A lysine stands at the start of a helix in Escherichia coli ribosomal protein bL25, just past a glutamine and a glycine in the preceding loop. It marks one side of the site considered here, which continues across a sheet bearing a tyrosine and two aspartates. All structures and binding effects below were predicted by computation, and none was measured.

Target sequence: MFTINAEVRKEQGKGASRRLRAANKFPAIIYGGKEAPLAIELDHDKVMNMQAKAEFYSEVLTIVVDGKEIKVKAQDVQRHPYKPKLQHIDFVRA

Starting minibinder, 88 residues: GYRVFLRRADGEEPDDDLGARVAYRFIRLGGEQYIKIRVQFRDDDSDDPYDYNYAFRVVLLDPDADDEIELPFEGDNDEPALAVVRRQ

The predicted pose of the binder on its target:
């Protein structure tokens, strides 16, 4: 069982991405279901540790954002090509 | 189909040299279609271009609503820019 704390992204773009990297965070997106896509930001090291377990990709996960819980599955992951770093994750509402 | 391109927020034409490249793909899910956009910036303040050079957007496509969707983002030097999804 995995619970991921997230924050809604307020800005997107070159400067916003630089600020995320400086805070050791990375962007993700929640989409699917009957709701609009929601752009979020996640703590890199916490999610990296969680996703090292294969169950992260097979189980329903809980994302906590703005005081709400959203059930999701990890749909796709973009990774740094030669460093152990996450670039982006797609989560689909379950 | 769809075309995805970048332009200045105050411009009317596609601007391939906004310091970025755009890539995109379609996602089909539950009878809905989305487009995922990756904007890769060429000029970066990092010595590793893969760590710091990407912005990502996902948009639900509604074939009955909008011919064009404009997605604001911070461009080079924090100048406002748009990623545009246009139905052909």
């Amino acid at each position: 069982m995995f619970t991921i704390n997230a924050e809604v992204r307020k800005e997107q773009g070159k400067g916003a991405s630089r600020r995320l990297r400086a805070a050791n965070k990375f962007p993700a997106i929640i989409y699917g279901g009957k709701e609009a896509p929601l752009a979020i930001e996640l703590d890199h090291d916490k999610v990296m540790n969680m996703q090292a377990k294969a169950e992260f990709y097979s189980e329903v996960l809980t994302i906590v954002v703005d005081g709400k819980e959203i059930k999701v599955k990890a749909q796709d992951v973009q990774r740094h090509p030669y460093k152990p770093k996450l670039q982006h994750i797609d989560f689909v509402r379950a | 189909g769809y075309r995805v391109f970048l332009r200045r927020a105050d411009g009317e034409e596609p601007d391939d040299d906004l310091g970025a490249r755009v890539a995109y793909r379609f996602i089909r899910l539950g009878g809905e279609q989305y487009i995922k956009i990756r904007v890769q910036f060429r000029d970066d303040d990092s010595d590793d271009p893969y760590d710091y050079n990407y912005a990502f957007r996902v948009v639900l496509l509604d074939p009955d609503a909008d011919d064009e969707i404009e997605l604001p983002f911070e461009g080079d030097n924090d100048e406002p820019a748009l990623a545009v999804v246009r139905r052909q």

In the starting model, binder Glu74 paired its backbone with target Gln12 and Lys14. Binder Ile27, Leu29, Tyr34 and Val58 gathered around target Tyr31, while binder Arg25 and Lys36 formed salt bridges to the sheet's aspartates. Each trial was made from the best design so far and compared with it, and all replacements were in the binder.

Trial 1, Asp45Glu, left the score essentially unchanged and was not kept. The loop aspartate had formed salt bridges with target Arg18 and Arg21, whereas the longer glutamate only grazed Arg18. Those bridges may have been worth little, or new binder contacts with target Gln12 may have offset their loss.

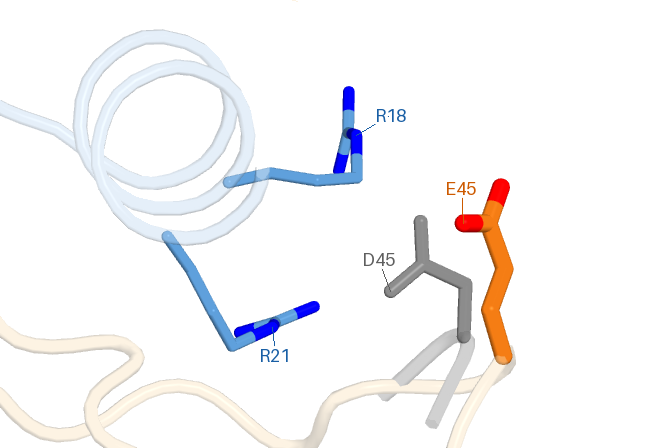
Asp45Glu beside target Arg18 and Arg21, with the old side chain gray, the new one orange and target residues blue. These views use one predicted model apiece and draw its polar contacts as dashes; some don't hold up in repeat predictions, and the text doesn't count them.

In trial 2, Arg57Phe was predicted to stabilize the complex and was carried forward. On strand 4, the arginine had both hydrogen bonded to target Gln12 and rested against it. Phenylalanine kept only the packing, which suggests that a flat, less flexible surface suited this spot better than a long, charged hydrogen bond donor. Binder Asp44 and Asn53 also picked up contacts with target Lys14.

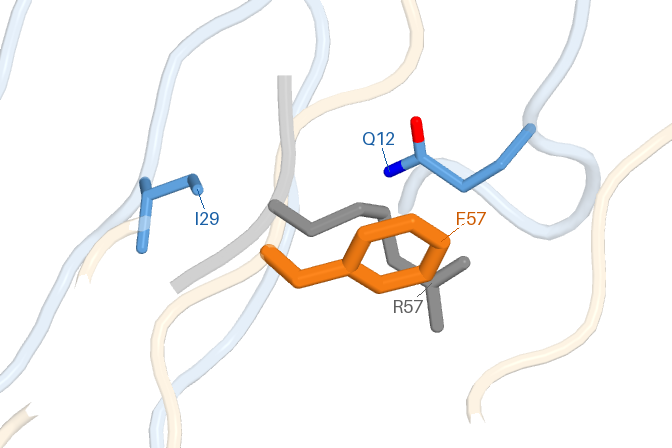
Arg57Phe with target Gln12 and Ile29.

Trial 3 combined Phe41Trp/Tyr54Ser/Phe56Tyr, which was superior by the score and became the best design so far. Tryptophan covered target Gly13 and Lys14 as phenylalanine had. Serine preserved the backbone hydrogen bonds at position 54 but gave up the tyrosine's bonds to target Gln78 and Gln87. The new Tyr56 stayed against target Pro27 and His88 and added its own bond to Gln78. That polar contact thus moved along strand 4, although no single replacement can be credited with the gain.

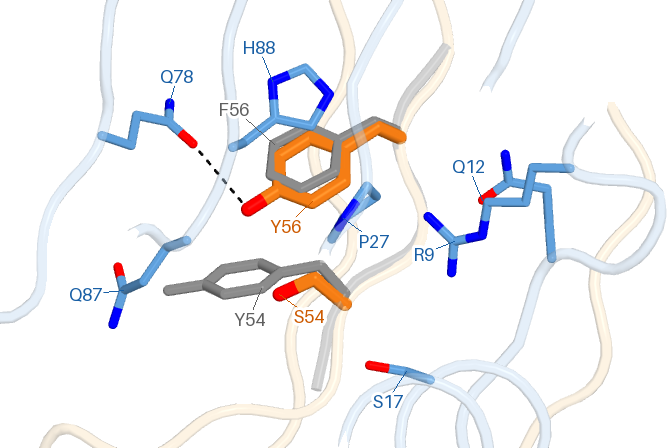
Phe56Tyr and Tyr54Ser among target Gln12, Ser17, Pro27, Gln78, Gln87 and His88.

Arg25Tyr/Ala55Lys/Phe73Thr, trial 4, was expected to hurt badly and was dropped. Tyr25 exchanged salt bridges with target Asp76 and Asp90 for a hydrogen bond to Asp90. Lys55 extended the alanine's contact with target Gln12 to Gly13, but Thr73 lost the phenylalanine's hold on Gln12. Lost charge pairing, lost aromatic packing or a new positive charge near a basic helix could each have contributed.

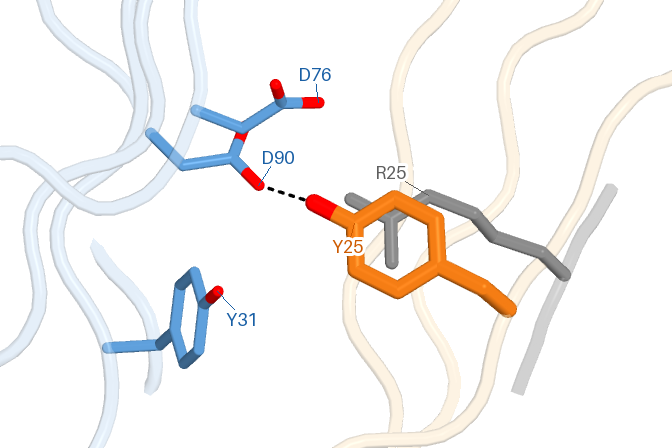
Arg25Tyr with target Tyr31, Asp76 and Asp90.

Trial 5, Asp43Val/Asp76Pro, was expected to help, and both loop replacements were kept. Val43 still lay against target Arg21, without the former salt bridge. Pro76 traded a salt bridge to target Lys14 for a backbone hydrogen bond to the same residue, and binder Ser54 gained a backbone pairing with target Gly13. Proline restricts the backbone, so a better-placed loop may have outweighed the lost charges.

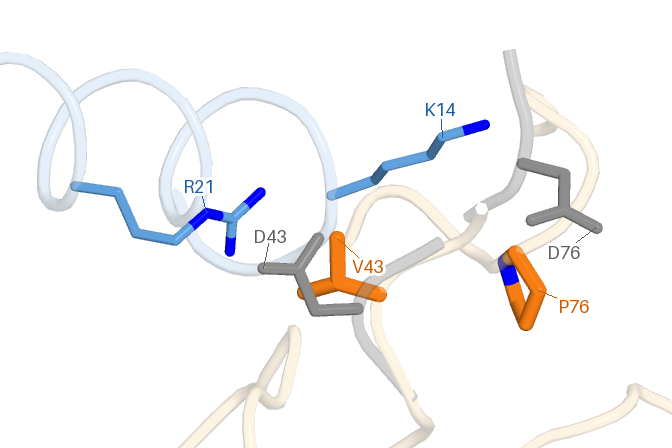
Asp43Val and Asp76Pro near target Lys14 and Arg21.

Tyr56Trp made no appreciable difference to the score in trial 6, so tyrosine stayed. The indole kept the contacts with target Gln12, Pro27 and His88, and leaned on Gln78 instead of hydrogen bonding to it. This spot apparently had room for either ring.

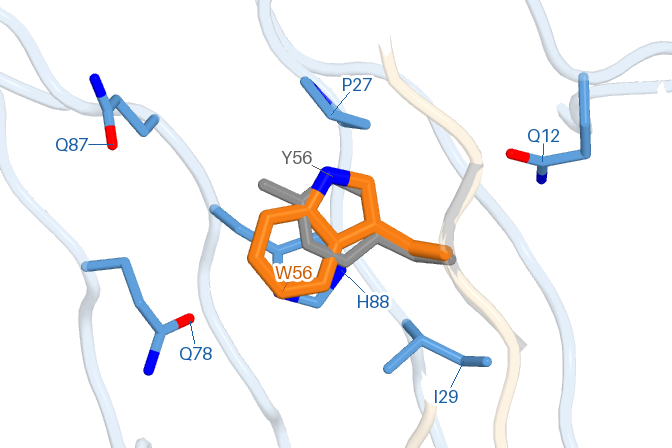
Tyr56Trp among target Gln12, Pro27, Ile29, Gln78, Gln87 and His88.

In trial 7, Asp51Gln/Phe73Ile was far inferior by the score. Position 51 went from a faint contact with target Lys85 to packing against Arg21. Ile73 only brushed target Gln12 and Gly13, and binder Ser54 lost its backbone pairing with Gly13. Together with trial 4, this suggests that a beta-branched residue could not stand in for the ring at 73, though neither trial changed that position alone.

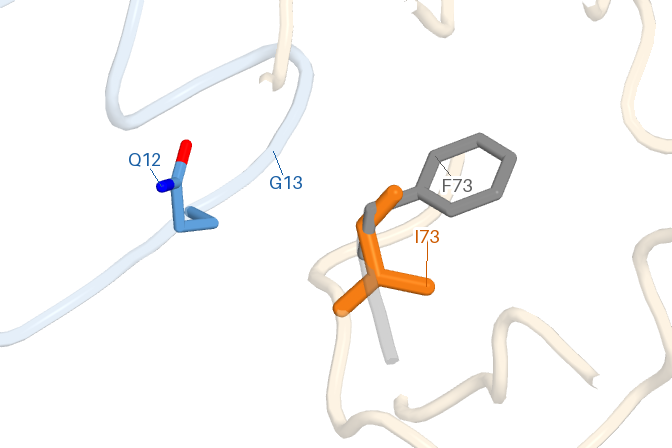
Phe73Ile beside target Gln12 and Gly13.

Trial 8, Lys36Arg/Tyr50Thr/Asn53Ser, was predicted to destabilize the complex. Arg36 retained the salt bridge to target Asp90 and added hydrogen bonds to Gln78 and His88. However, Thr50 no longer reached target Pro81 or bonded to Gln87, and Ser53 barely met target Lys14, Ser17 and Arg21, all of which the asparagine had engaged. The two smaller side chains probably gave up more than the arginine supplied.

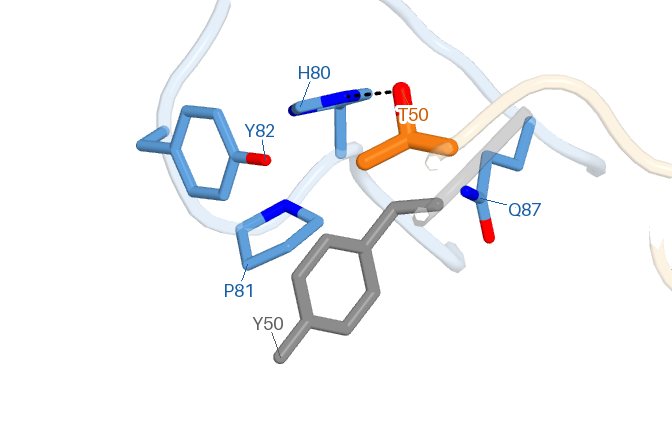
Tyr50Thr with target His80, Pro81, Tyr82 and Gln87.

Asn53Val, alone in trial 9, was expected to hurt severely. Asparagine had rested against target Lys14 and Ser17 while hydrogen bonding to Arg21. Valine touched target Ser17 and Arg18, but its side chain cannot form that bond. The flanking binder residues, Tyr52 and Ser54, also lost backbone hydrogen bonds to target Arg21 and Gly13, respectively. The asparagine's shape and amide therefore seem to have helped seat this whole stretch of strand 4.

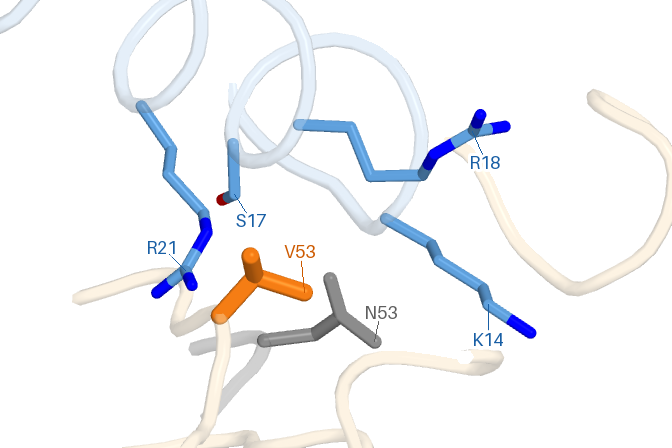
Asn53Val with target Lys14, Ser17, Arg18 and Arg21.

Trial 10, Pro49Asp/Val58Ile, scored about level with the best design so far and was not adopted. Proline had scarcely touched target Tyr82, and aspartate found no lasting partner. Ile58 remained on target Ile29 and Tyr31 but lacked the valine's contact with Pro37, so the extra carbon brought no evident benefit.

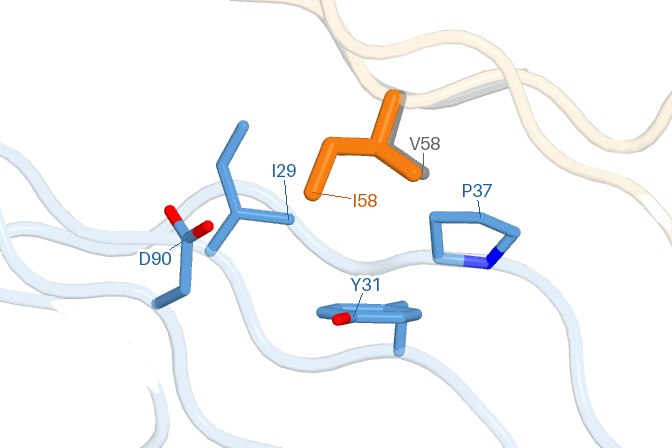
Val58Ile with target Ile29, Tyr31, Pro37 and Asp90.

In trial 11, Arg38Thr was predicted to be neutral, and arginine was retained. Both side chains made only glancing contact with target Gln78 from strand 3, which fits a position where length and charge mattered little.

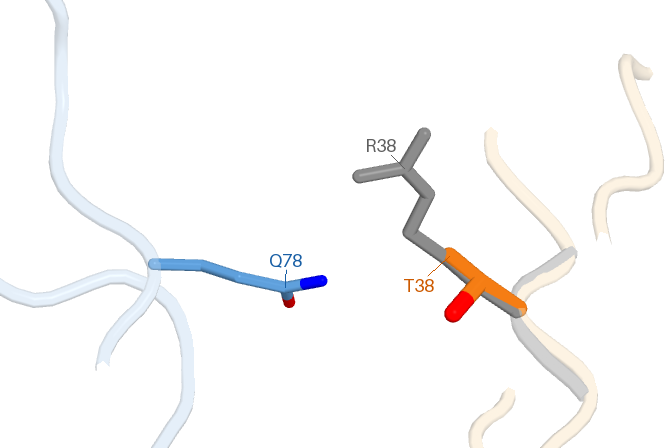
Arg38Thr beside target Gln78.

Arg25Asn/Asp78Gln, trial 12, was expected neither to help nor to hurt and was set aside. The short asparagine lost the salt bridges to target Asp76 and Asp90, while binder Gln78 stayed against target Lys14 without the aspartate's charge pairing. Binder Lys36 gained a bridge to target Asp76, perhaps compensating. Losing the Arg25 bridges thus looks insufficient to explain trial 4.

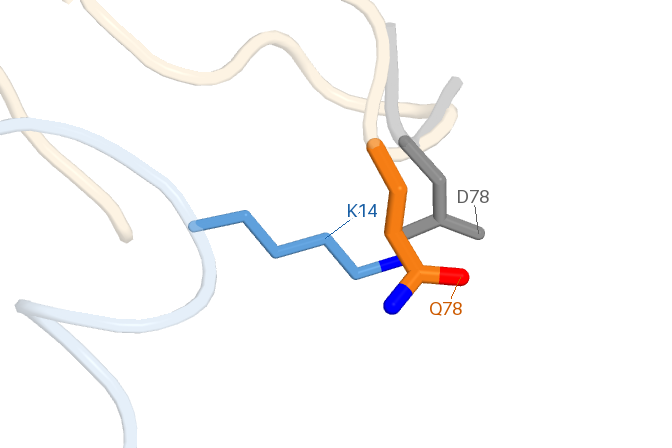
Asp78Gln beside target Lys14.

Trial 13, Glu74Asn/Pro76Asp, was inferior by the score. Asn74 maintained the backbone pairing with target Gln12 and Lys14, but lost the glutamate's packing on Lys14 and its hydrogen bond to the Gly15 backbone. Returning aspartate to binder position 76 restored a salt bridge to target Lys14, while binder Asp78 lost its own and Ser54 lost its pairing with target Gly13. As in trial 5, close fit around the lysine appeared to count for more than charge at position 76.

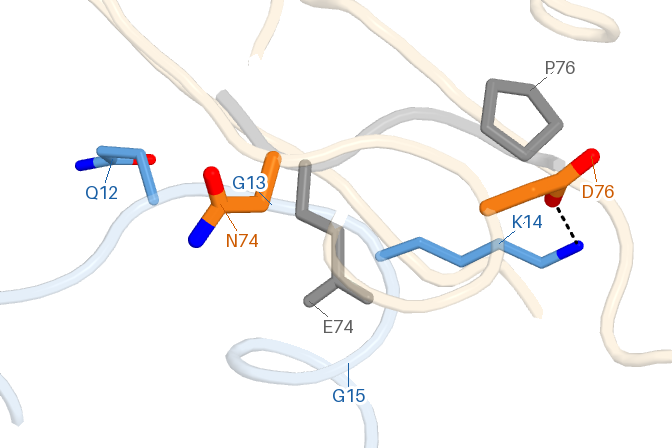
Glu74Asn and Pro76Asp along target Gln12, Gly13, Lys14 and Gly15.

In trial 14, Arg25Lys/Tyr34Gln/Val58Trp was predicted to destabilize the complex. Lys25 kept the bridge to target Asp76 but not to Asp90, and Gln34 gave up the tyrosine's contact with target Pro37. Trp58 reached beyond the valine's partners to target Asp90, while binder Ile27 and Leu29 came away from target Tyr31 and Val92, respectively. The large ring may have disturbed its hydrophobic neighbors, though the other replacements could share responsibility.

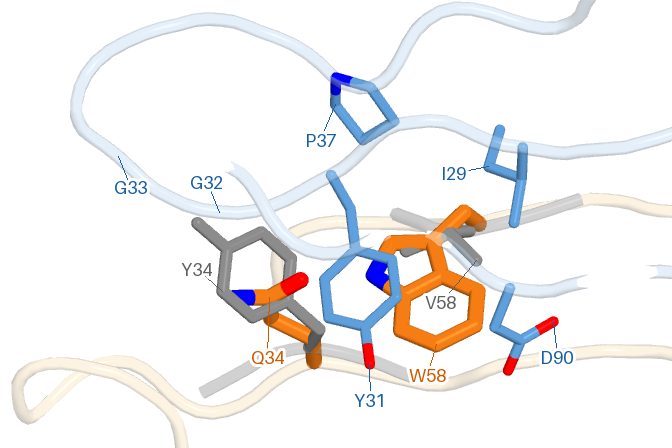
Val58Trp and Tyr34Gln among target Ile29, Tyr31, Gly32, Gly33, Pro37 and Asp90.

Gln40Tyr/Ala55Ile/Glu74Leu was inferior by a wide margin in the scoring of trial 15. Tyr40 lost the glutamine's hydrogen bond to target Gln78, whereas Ile55 pressed more fully on target Gln12 and Gly13 than alanine had. Leu74 kept the backbone pairing with target Gln12 but let go of Lys14 and Gly15. A carboxylate suits the exposed backbone amides at the start of a helix and leucine cannot bond to them, which plausibly explains part of the decline.

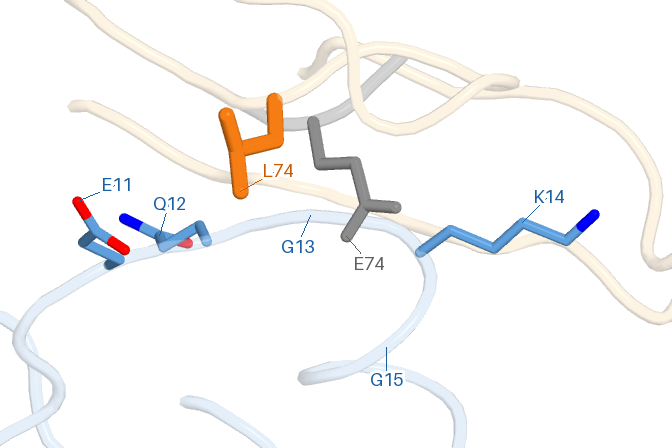
Glu74Leu along target Glu11, Gln12, Gly13, Lys14 and Gly15.

Trial 16 made Val58Trp by itself, and it was expected to hurt. Tryptophan retained the valine's contacts with target Ile29, Tyr31 and Pro37 and added His88 and Asp90, while binder Lys36 stopped packing against that aspartate. The added contacts do not explain the decline, although crowding beside a charged pair might. The result makes tryptophan a likely contributor in trial 14.

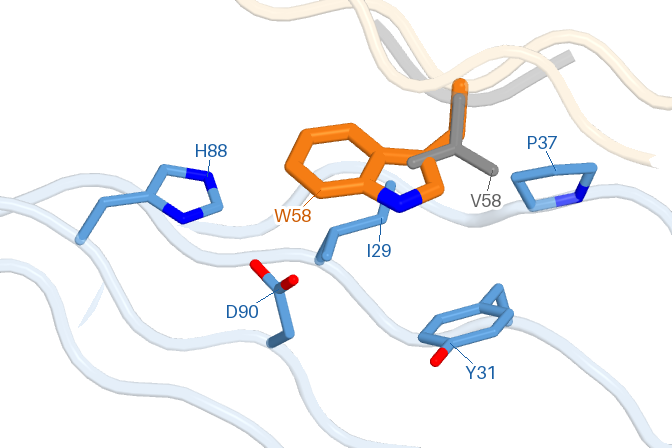
Val58Trp with target Ile29, Tyr31, Pro37, His88 and Asp90.

The best design overall came from trial 5 and carried Phe41Trp/Asp43Val/Tyr54Ser/Phe56Tyr/Arg57Phe/Asp76Pro. It was far superior to the start by the score, and its interface was predicted with confidence.

Final sequence: GYRVFLRRADGEEPDDDLGARVAYRFIRLGGEQYIKIRVQWRVDDSDDPYDYNSAYFVVLLDPDADDEIELPFEGPNDEPALAVVRRQ

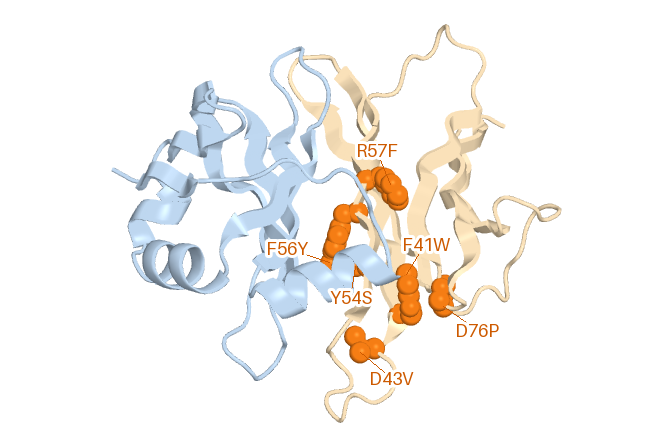
The whole final complex, with the target pale blue, the binder pale orange and side chains that differ from the start as orange spheres.

The predictions favored a binder that fitted closely along target Gln12 through Arg21, with backbone hydrogen bonds from binder positions 52, 54, 56, 74 and 76. Single replacements gave the clearest support to binder Phe57 against target Gln12 and to the amide of binder Asn53 against the helix. Combined replacements pointed less firmly to an aromatic ring at binder position 73, glutamate at 74, proline at 76 with valine at 43, and Tyr50 against the target's His80 loop. Binder Trp41, Ser54 and Tyr56 were favored as a set, with tryptophan also tolerated at 56.

On the target's sheet, the favored model had binder Ile27, Leu29 and a modest aliphatic residue at 58 around target Tyr31, with binder Lys36 paired to target Asp90. The predictions argued against valine at binder position 53 and tryptophan at 58, and probably against removing the ring at 73 or the carboxylate at 74. Several salt bridges were given up at no apparent net cost, whereas most variants that lost the backbone pairing with target Gly13 or Lys14 scored much worse.